Designing a minibinder against 8-oxo-dGTP diphosphatase

The target is an 8-oxo-dGTP diphosphatase from Actinomycetes. The site combines its N-terminal segment, one face of a helix and the edge of a neighbouring strand.

Target sequence: MISANHLRGLEQEAAADGIDRLVVGAVIRNQGNVLLLERPVDDFMGGIWELPSGKVEPGEKLDAALAREVAEETGLTIETITSYLGHFDYLGGSGSLRRQLNFAITVGSTEPVILTEHVSYQWASLDGKLPVTDSVREVLRSVS

Starting minibinder, 67 residues: RDYDALLPKYGDVELVSAEELTVKGREYIAFELRRKDKPDESAIFLIDKEAEDFEELFEKALEKILQ

Every structure and every effect on binding described here comes from computation rather than experiment.

At the start, the binder's first strand and the following loop lie against the target helix around A64 and R68. Its second strand meets target S3 and A4, and its third forms backbone hydrogen bonds with target I2, E79 and I81. Each variant is made from the running best and compared with it, and all changes are to the binder.

Problem: What does E52P do in a binder loop?

Solution: Predicted affinity is about the same, and the starting design stays the running best. Neither glutamate nor proline has a steady contact with the target, and the loop appears to tolerate proline's restricted backbone.

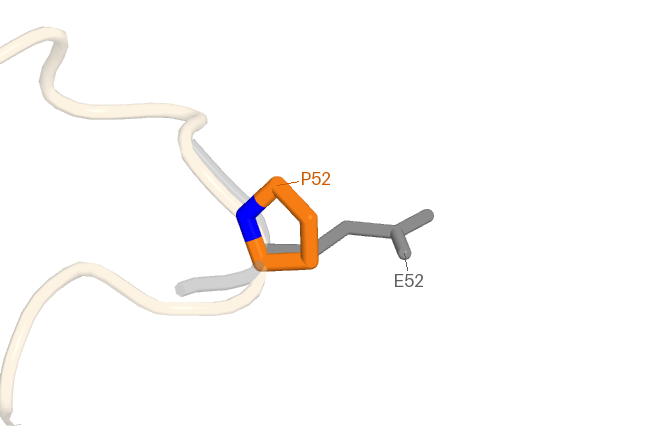
E52P is shown with the old side chain gray and the new one orange; target residues, blue in close-ups, are too distant to be drawn. Each close-up shows one of several predicted models, with close polar atoms joined by dashes; the discussion ignores those that don't recur across predictions.

Problem: What follows from E19Q in the first strand with E41A in a loop?

Solution: Predicted affinity is far lower. Binder E19 formed a salt bridge with target K61, despite the like charge of target D63 nearby, and binder E41 rested against target M1. The variant cannot be placed reliably on the target. Losing the bridge may matter, but the two changes cannot be separated.

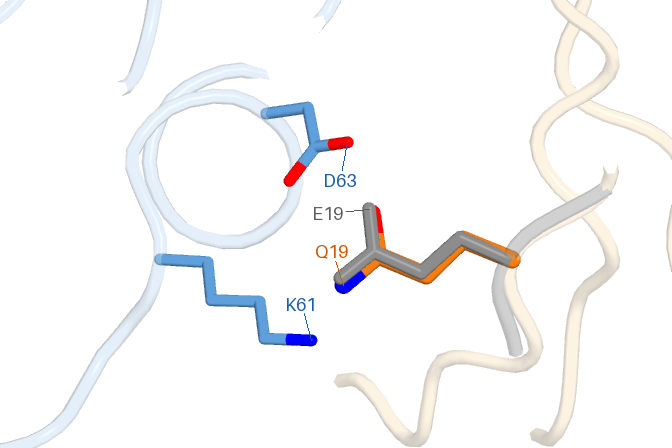
E19Q is laid onto the earlier pose beside target K61 and D63.

Problem: How do L21I and A30S, in the first and second strands, fare together?

Solution: The variant is predicted to bind more tightly and becomes the running best. Leucine touched target A64, whereas isoleucine lies against both D63 and A64. Alanine only grazed target D63, whereas serine hydrogen-bonds to it, a natural role for a hydroxyl beside a carboxylate. Binder I44 also gains packing against target I81, while binder L46 moves from target I81 to I78. Either change could supply the benefit.

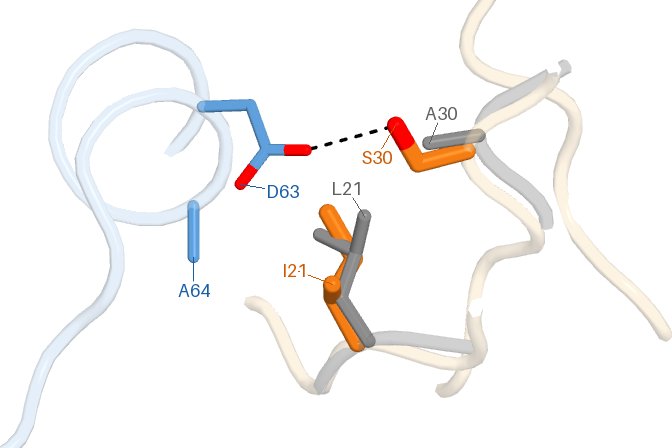
L21I and A30S appear with target D63 and A64.

Problem: What happens with I21V at that first-strand position?

Solution: Predicted affinity is lower, so isoleucine stays. Its packing against target D63 and A64 gives way to glancing contact with these and K61. Valine has the same branching but one carbon fewer, which suggests that reach matters.

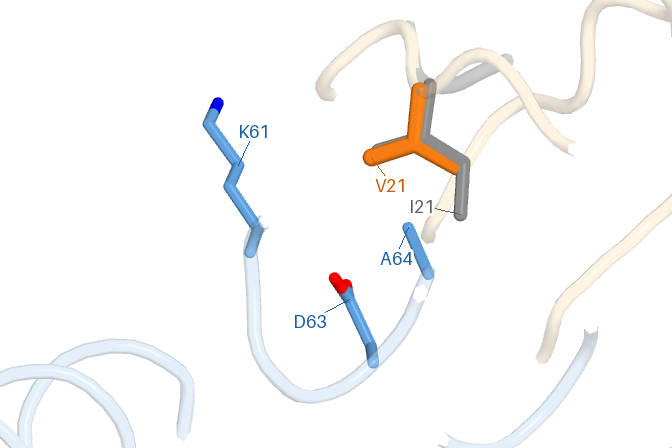
I21V is shown near target K61, D63 and A64.

Problem: What about Y28D in the second strand with K64L in the second helix?

Solution: This pair is predicted to bind far more weakly. Binder K64's salt bridge to target E79 disappears, as does binder Y28's light touch on target T77. Replacing an aromatic strand residue with aspartate might also unsettle the binder's sheet, so the cause remains open.

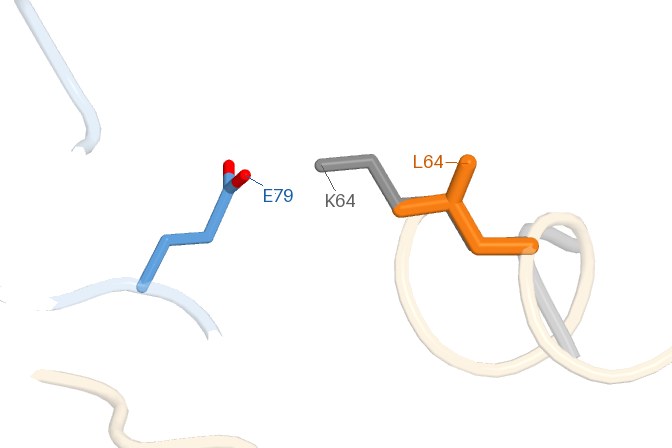
K64L appears with target E79.

Problem: How does the third strand respond to I44T and L46R?

Solution: Predicted affinity falls sharply, and no dependable bound arrangement emerges. Binder I44 sat among target I2, S3, L7 and I81, and binder L46 against target I78, both making backbone hydrogen bonds to the target strand. A small polar side chain and a long charged one probably suit this largely hydrophobic patch poorly, though their shares are unknown.

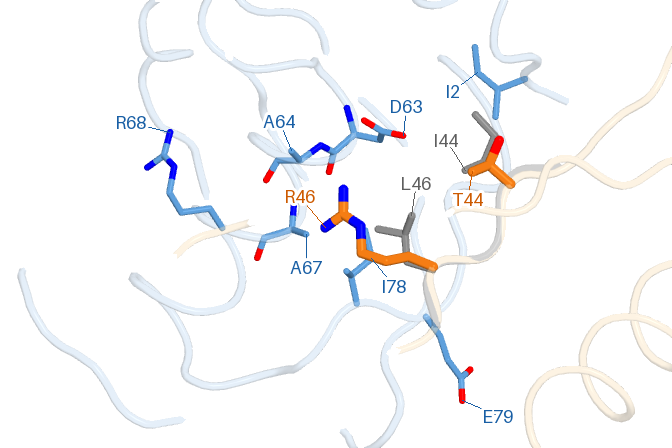
I44T and L46R are laid onto the earlier pose, with target residues including I2, I78 and E79.

Problem: What does K24L do in the loop after the first strand?

Solution: Predicted affinity is higher, and this becomes the running best. In the preceding best, lysine lay against target E72 alone; leucine contacts both R68 and E72. Charged residues have hydrocarbon stems, and leucine plausibly covers these well.

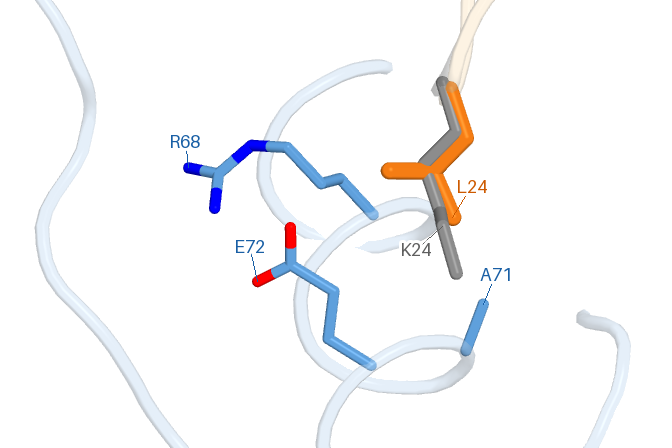
K24L is shown beside target R68, A71 and E72.

Problem: What comes of E41R and S42A, where a loop enters the third strand?

Solution: The variant is predicted to bind more weakly. Arginine retains the contact with target M1, and alanine keeps the backbone hydrogen bond to target I2 but loses serine's packing against target S3. That loss or the charge reversal could be responsible.

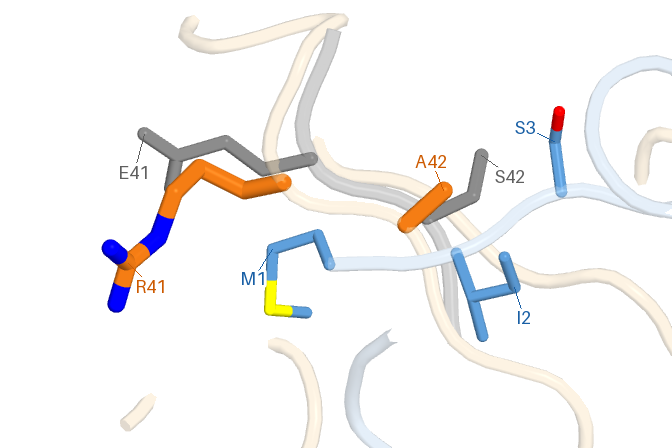
S42A and E41R appear with target M1, I2 and S3.

Problem: How does loop change L24F fare with second-strand change Y28Q?

Solution: Predicted affinity is much lower. Phenylalanine keeps target R68 and E72 and adds A71, while glutamine brushes target A67 as well as T77, so the contacts do not explain the drop. Both variants that replace binder Y28 do badly, hinting at a structural role, but neither isolates it.

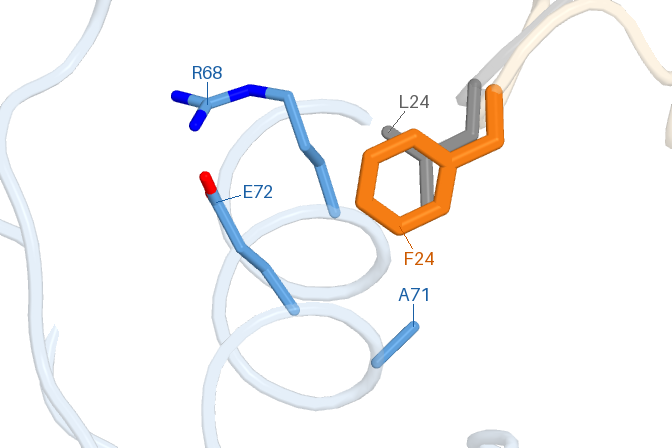
L24F is shown against target R68, A71 and E72.

Problem: What is the effect of E32T and F45L, in the second and third strands?

Solution: Weaker binding is predicted. Threonine preserves the contact with target S3 and the hydrogen bond to the A4 backbone, and leucine still meets target T80. Elsewhere, packing against target M1 and between binder S42 and target S3 is lost, while contacts with target A64 and I2 are gained. This mixed picture offers no clear cause.

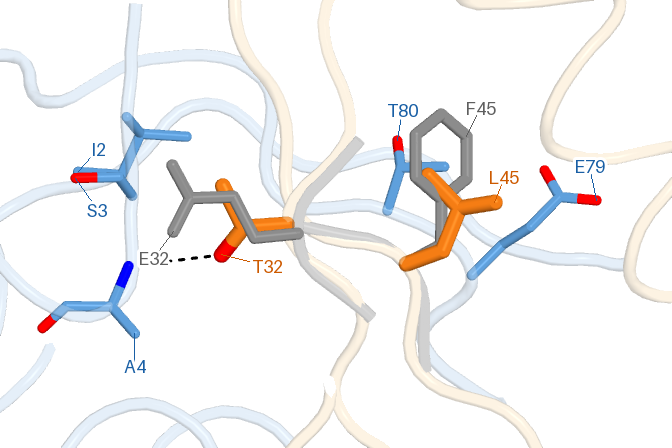
E32T and F45L appear with target I2, S3, A4, E79 and T80.

Problem: What does L33F do in the second strand?

Solution: It lowers predicted affinity. Neither side chain contacts the target steadily, yet binder S42 trades packing against target S3 for a hydrogen bond to the target I2 backbone. The larger ring may act indirectly, through the binder's own packing.

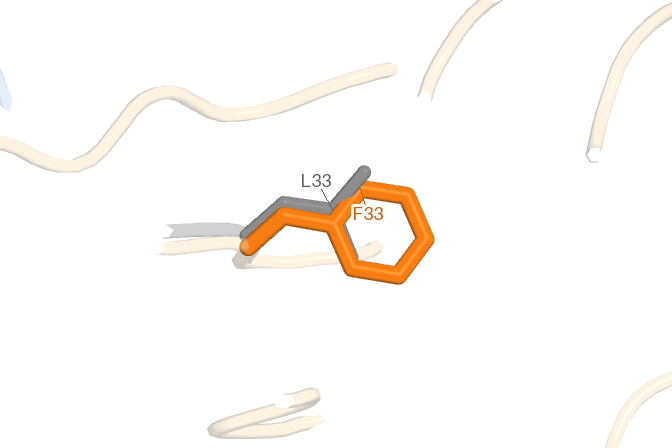
L33F is shown with no target residue close enough to draw.

Problem: What happens when E32Y in the second strand joins I44H in the third?

Solution: The variant is predicted to bind far more weakly, and its placement is uncertain. Binder E32 hydrogen-bonded to the backbone of target A4, and binder I44 nestled among target I2, L7 and I81. Tyrosine may crowd the first spot, and histidine may be too polar for the second.

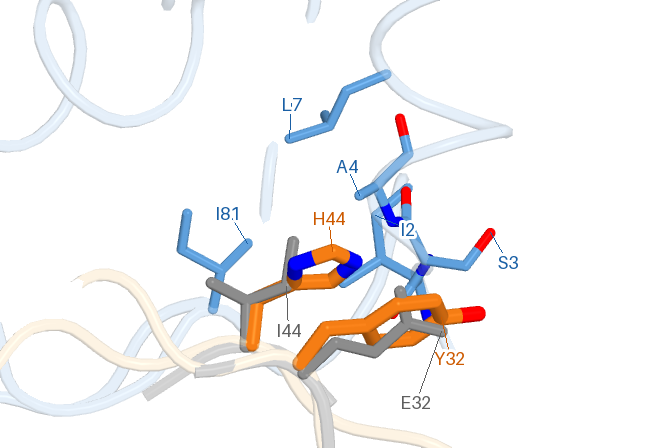
I44H and E32Y are laid onto the earlier pose by target I2, S3, A4, L7 and I81.

Problem: And S42Q with L46G, both in the third strand?

Solution: Predicted affinity drops steeply, with no convincing model of the complex. Binder S42 and L46 made backbone hydrogen bonds with target I2 and E79, respectively. Glycine removes the side chain that met target I78 and may loosen the strand, while glutamine may fit poorly beside target S3.

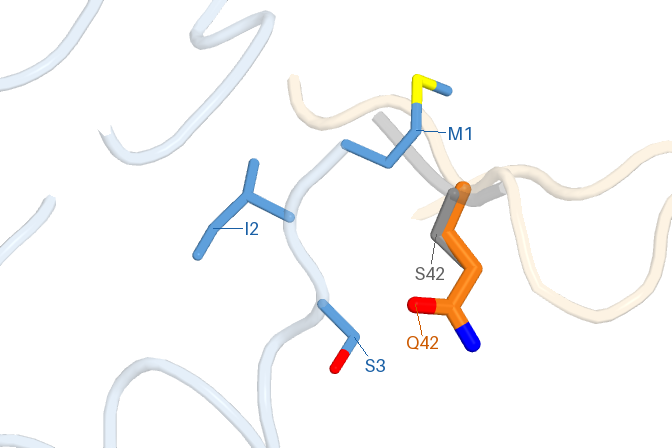
S42Q is laid onto the earlier pose near target M1, I2 and S3.

Problem: What results from F45T in the third strand with K64T in the second helix?

Solution: Much weaker binding is predicted, and the binder shifts. Phenylalanine's contact with target T80 and lysine's bridge to target E79 vanish. Both threonines now meet target M1, and binder T45 hydrogen-bonds to the backbone of target I81. New contacts form with target A67, T77 and I78, but binder I21 leaves target D63 and binder L24 leaves target R68 and E72, apparently a poor exchange.

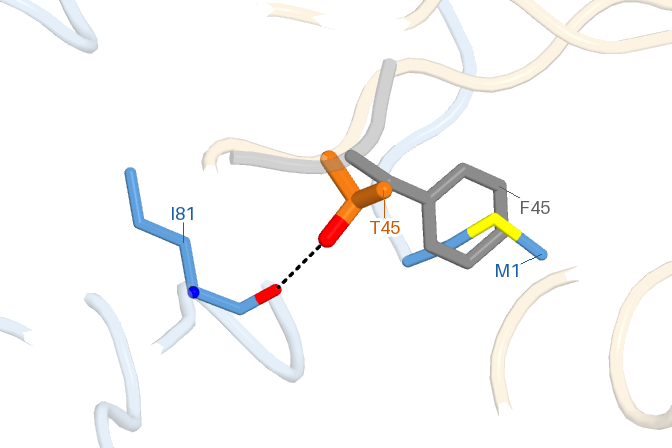
F45T appears with target M1 and I81, with the old binder laid onto the new pose.

Problem: What does K64T do alone?

Solution: Predicted affinity is essentially unchanged, and the running best keeps lysine. Threonine makes no steady target contact, so the salt bridge to target E79 seems dispensable. The previous loss therefore points to F45T, alone or in combination, and Y28D becomes the likelier explanation for the variant containing K64L.

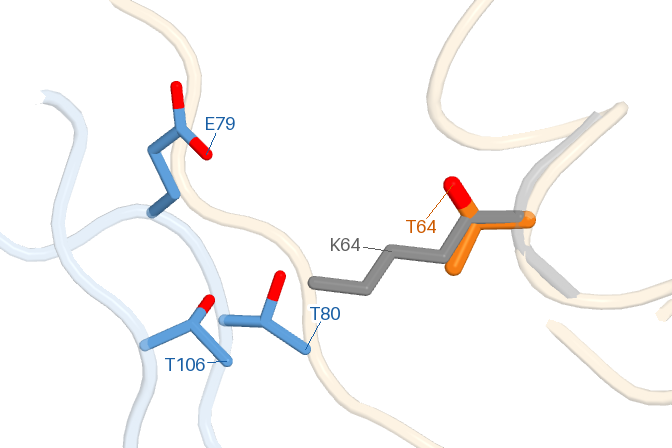
K64T is shown with target E79, T80 and T106.

Problem: How do loop change E41S and third-strand change A43G fare?

Solution: Together they are predicted to bind more weakly. Serine only skims target M1, where glutamate packed, and glycine loses alanine's faint contact with target T80, although binder L46 gains target I81. Reduced coverage or a more flexible strand could explain this.

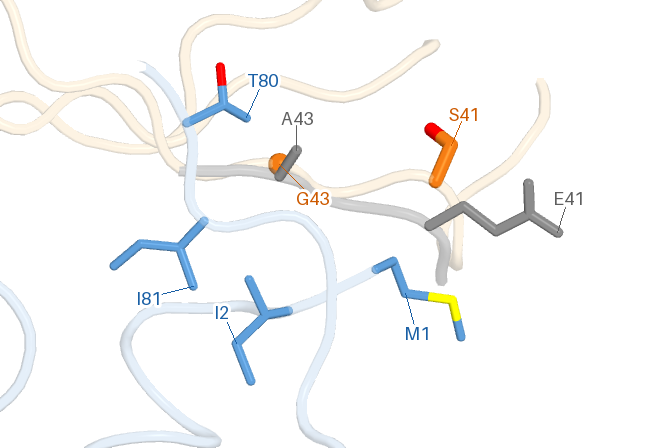
A43G and E41S appear with target M1, I2, T80 and I81.

Problem: What follows from F45Y in the third strand?

Solution: Predicted affinity holds about level, and phenylalanine stays. Both rings lie against target T80, suggesting that the ring supplies the useful contact and the hydroxyl adds little.

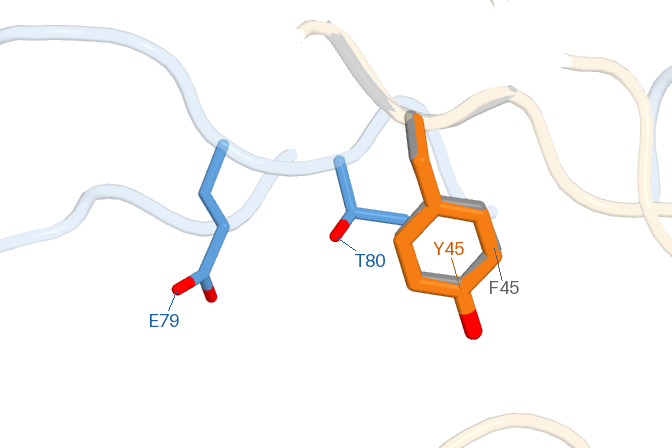
F45Y is shown beside target E79 and T80.

Problem: What do T22E and E32D do in the first and second strands?

Solution: Predicted affinity is higher, and both changes enter the running best. Binder position 22 grazes target A64 before and after. Aspartate keeps glutamate's contact with target S3 and its hydrogen bond to the A4 backbone, and adds packing against A4. Binder S42 and A43 gain hydrogen bonds to the target I2 backbone, while binder E41 and S42 lose packing against target M1 and S3, respectively. The shorter acid may let the target's N-terminal segment sit closer, but T22E could also contribute.

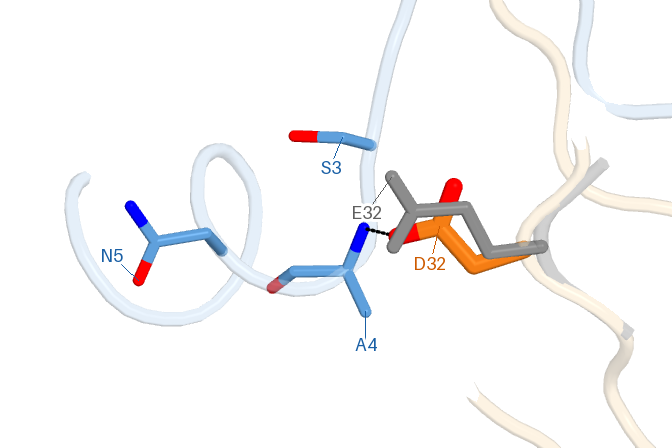
E32D appears with target S3, A4 and N5.

Problem: What about D4Y in the first helix with D40E in a loop?

Solution: Predicted binding is much the same, and neither change is kept. Binder position 4 has no steady target contact in either form, and either acid at position 40 merely brushes target M1.

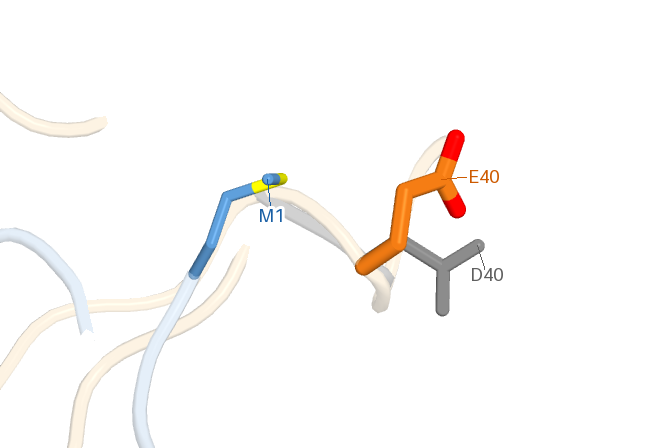
D40E is shown near target M1.

The overall best carries L21I, T22E, K24L, A30S and E32D. It is predicted to bind far more tightly than the start, and its interface is modelled with confidence.

Final sequence: RDYDALLPKYGDVELVSAEEIEVLGREYISFDLRRKDKPDESAIFLIDKEAEDFEELFEKALEKILQ

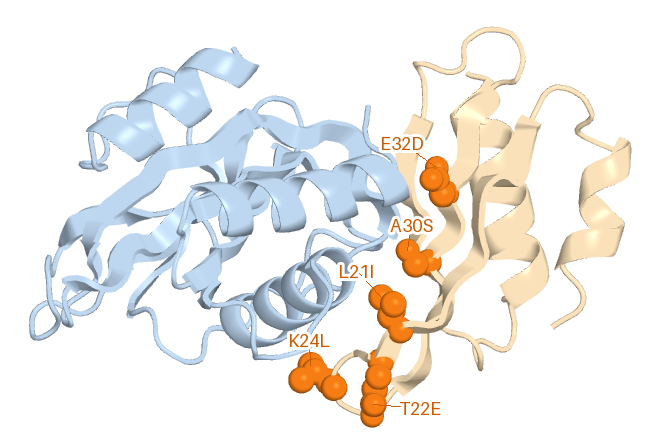
The final complex shows the target in pale blue and the binder in pale orange, with side chains that differ from the start as orange spheres.

What, then, does this target want? The predictions favor a binder strand, positions 42 to 46, that pairs its backbone with target I2, E79 and I81. They favor hydrophobic side chains at binder 44 and 46, facing target I2, L7, I78 and I81, and an aromatic ring at binder 45 against target T80. Nearby, the best design uses serine at 42, alanine at 43 and a short acid at 32 that hydrogen-bonds to the backbone of target A4.

Along the target helix, the predictions favor isoleucine over valine at binder 21 and leucine over lysine at 24, with binder V23 against target A67 and R68 and a small hydrogen-bond donor at binder 30 for target D63. Binder E19, which ends up bridging target R8 and K61, seems worth retaining, whereas binder K64's salt bridge appears optional.

The predictions argue against phenylalanine at binder 33. With less certainty, because these changes came in pairs, they also argue against replacing binder Y28 or E41, putting glycine in the third strand, or trading that strand's hydrophobic side chains for small polar or charged ones.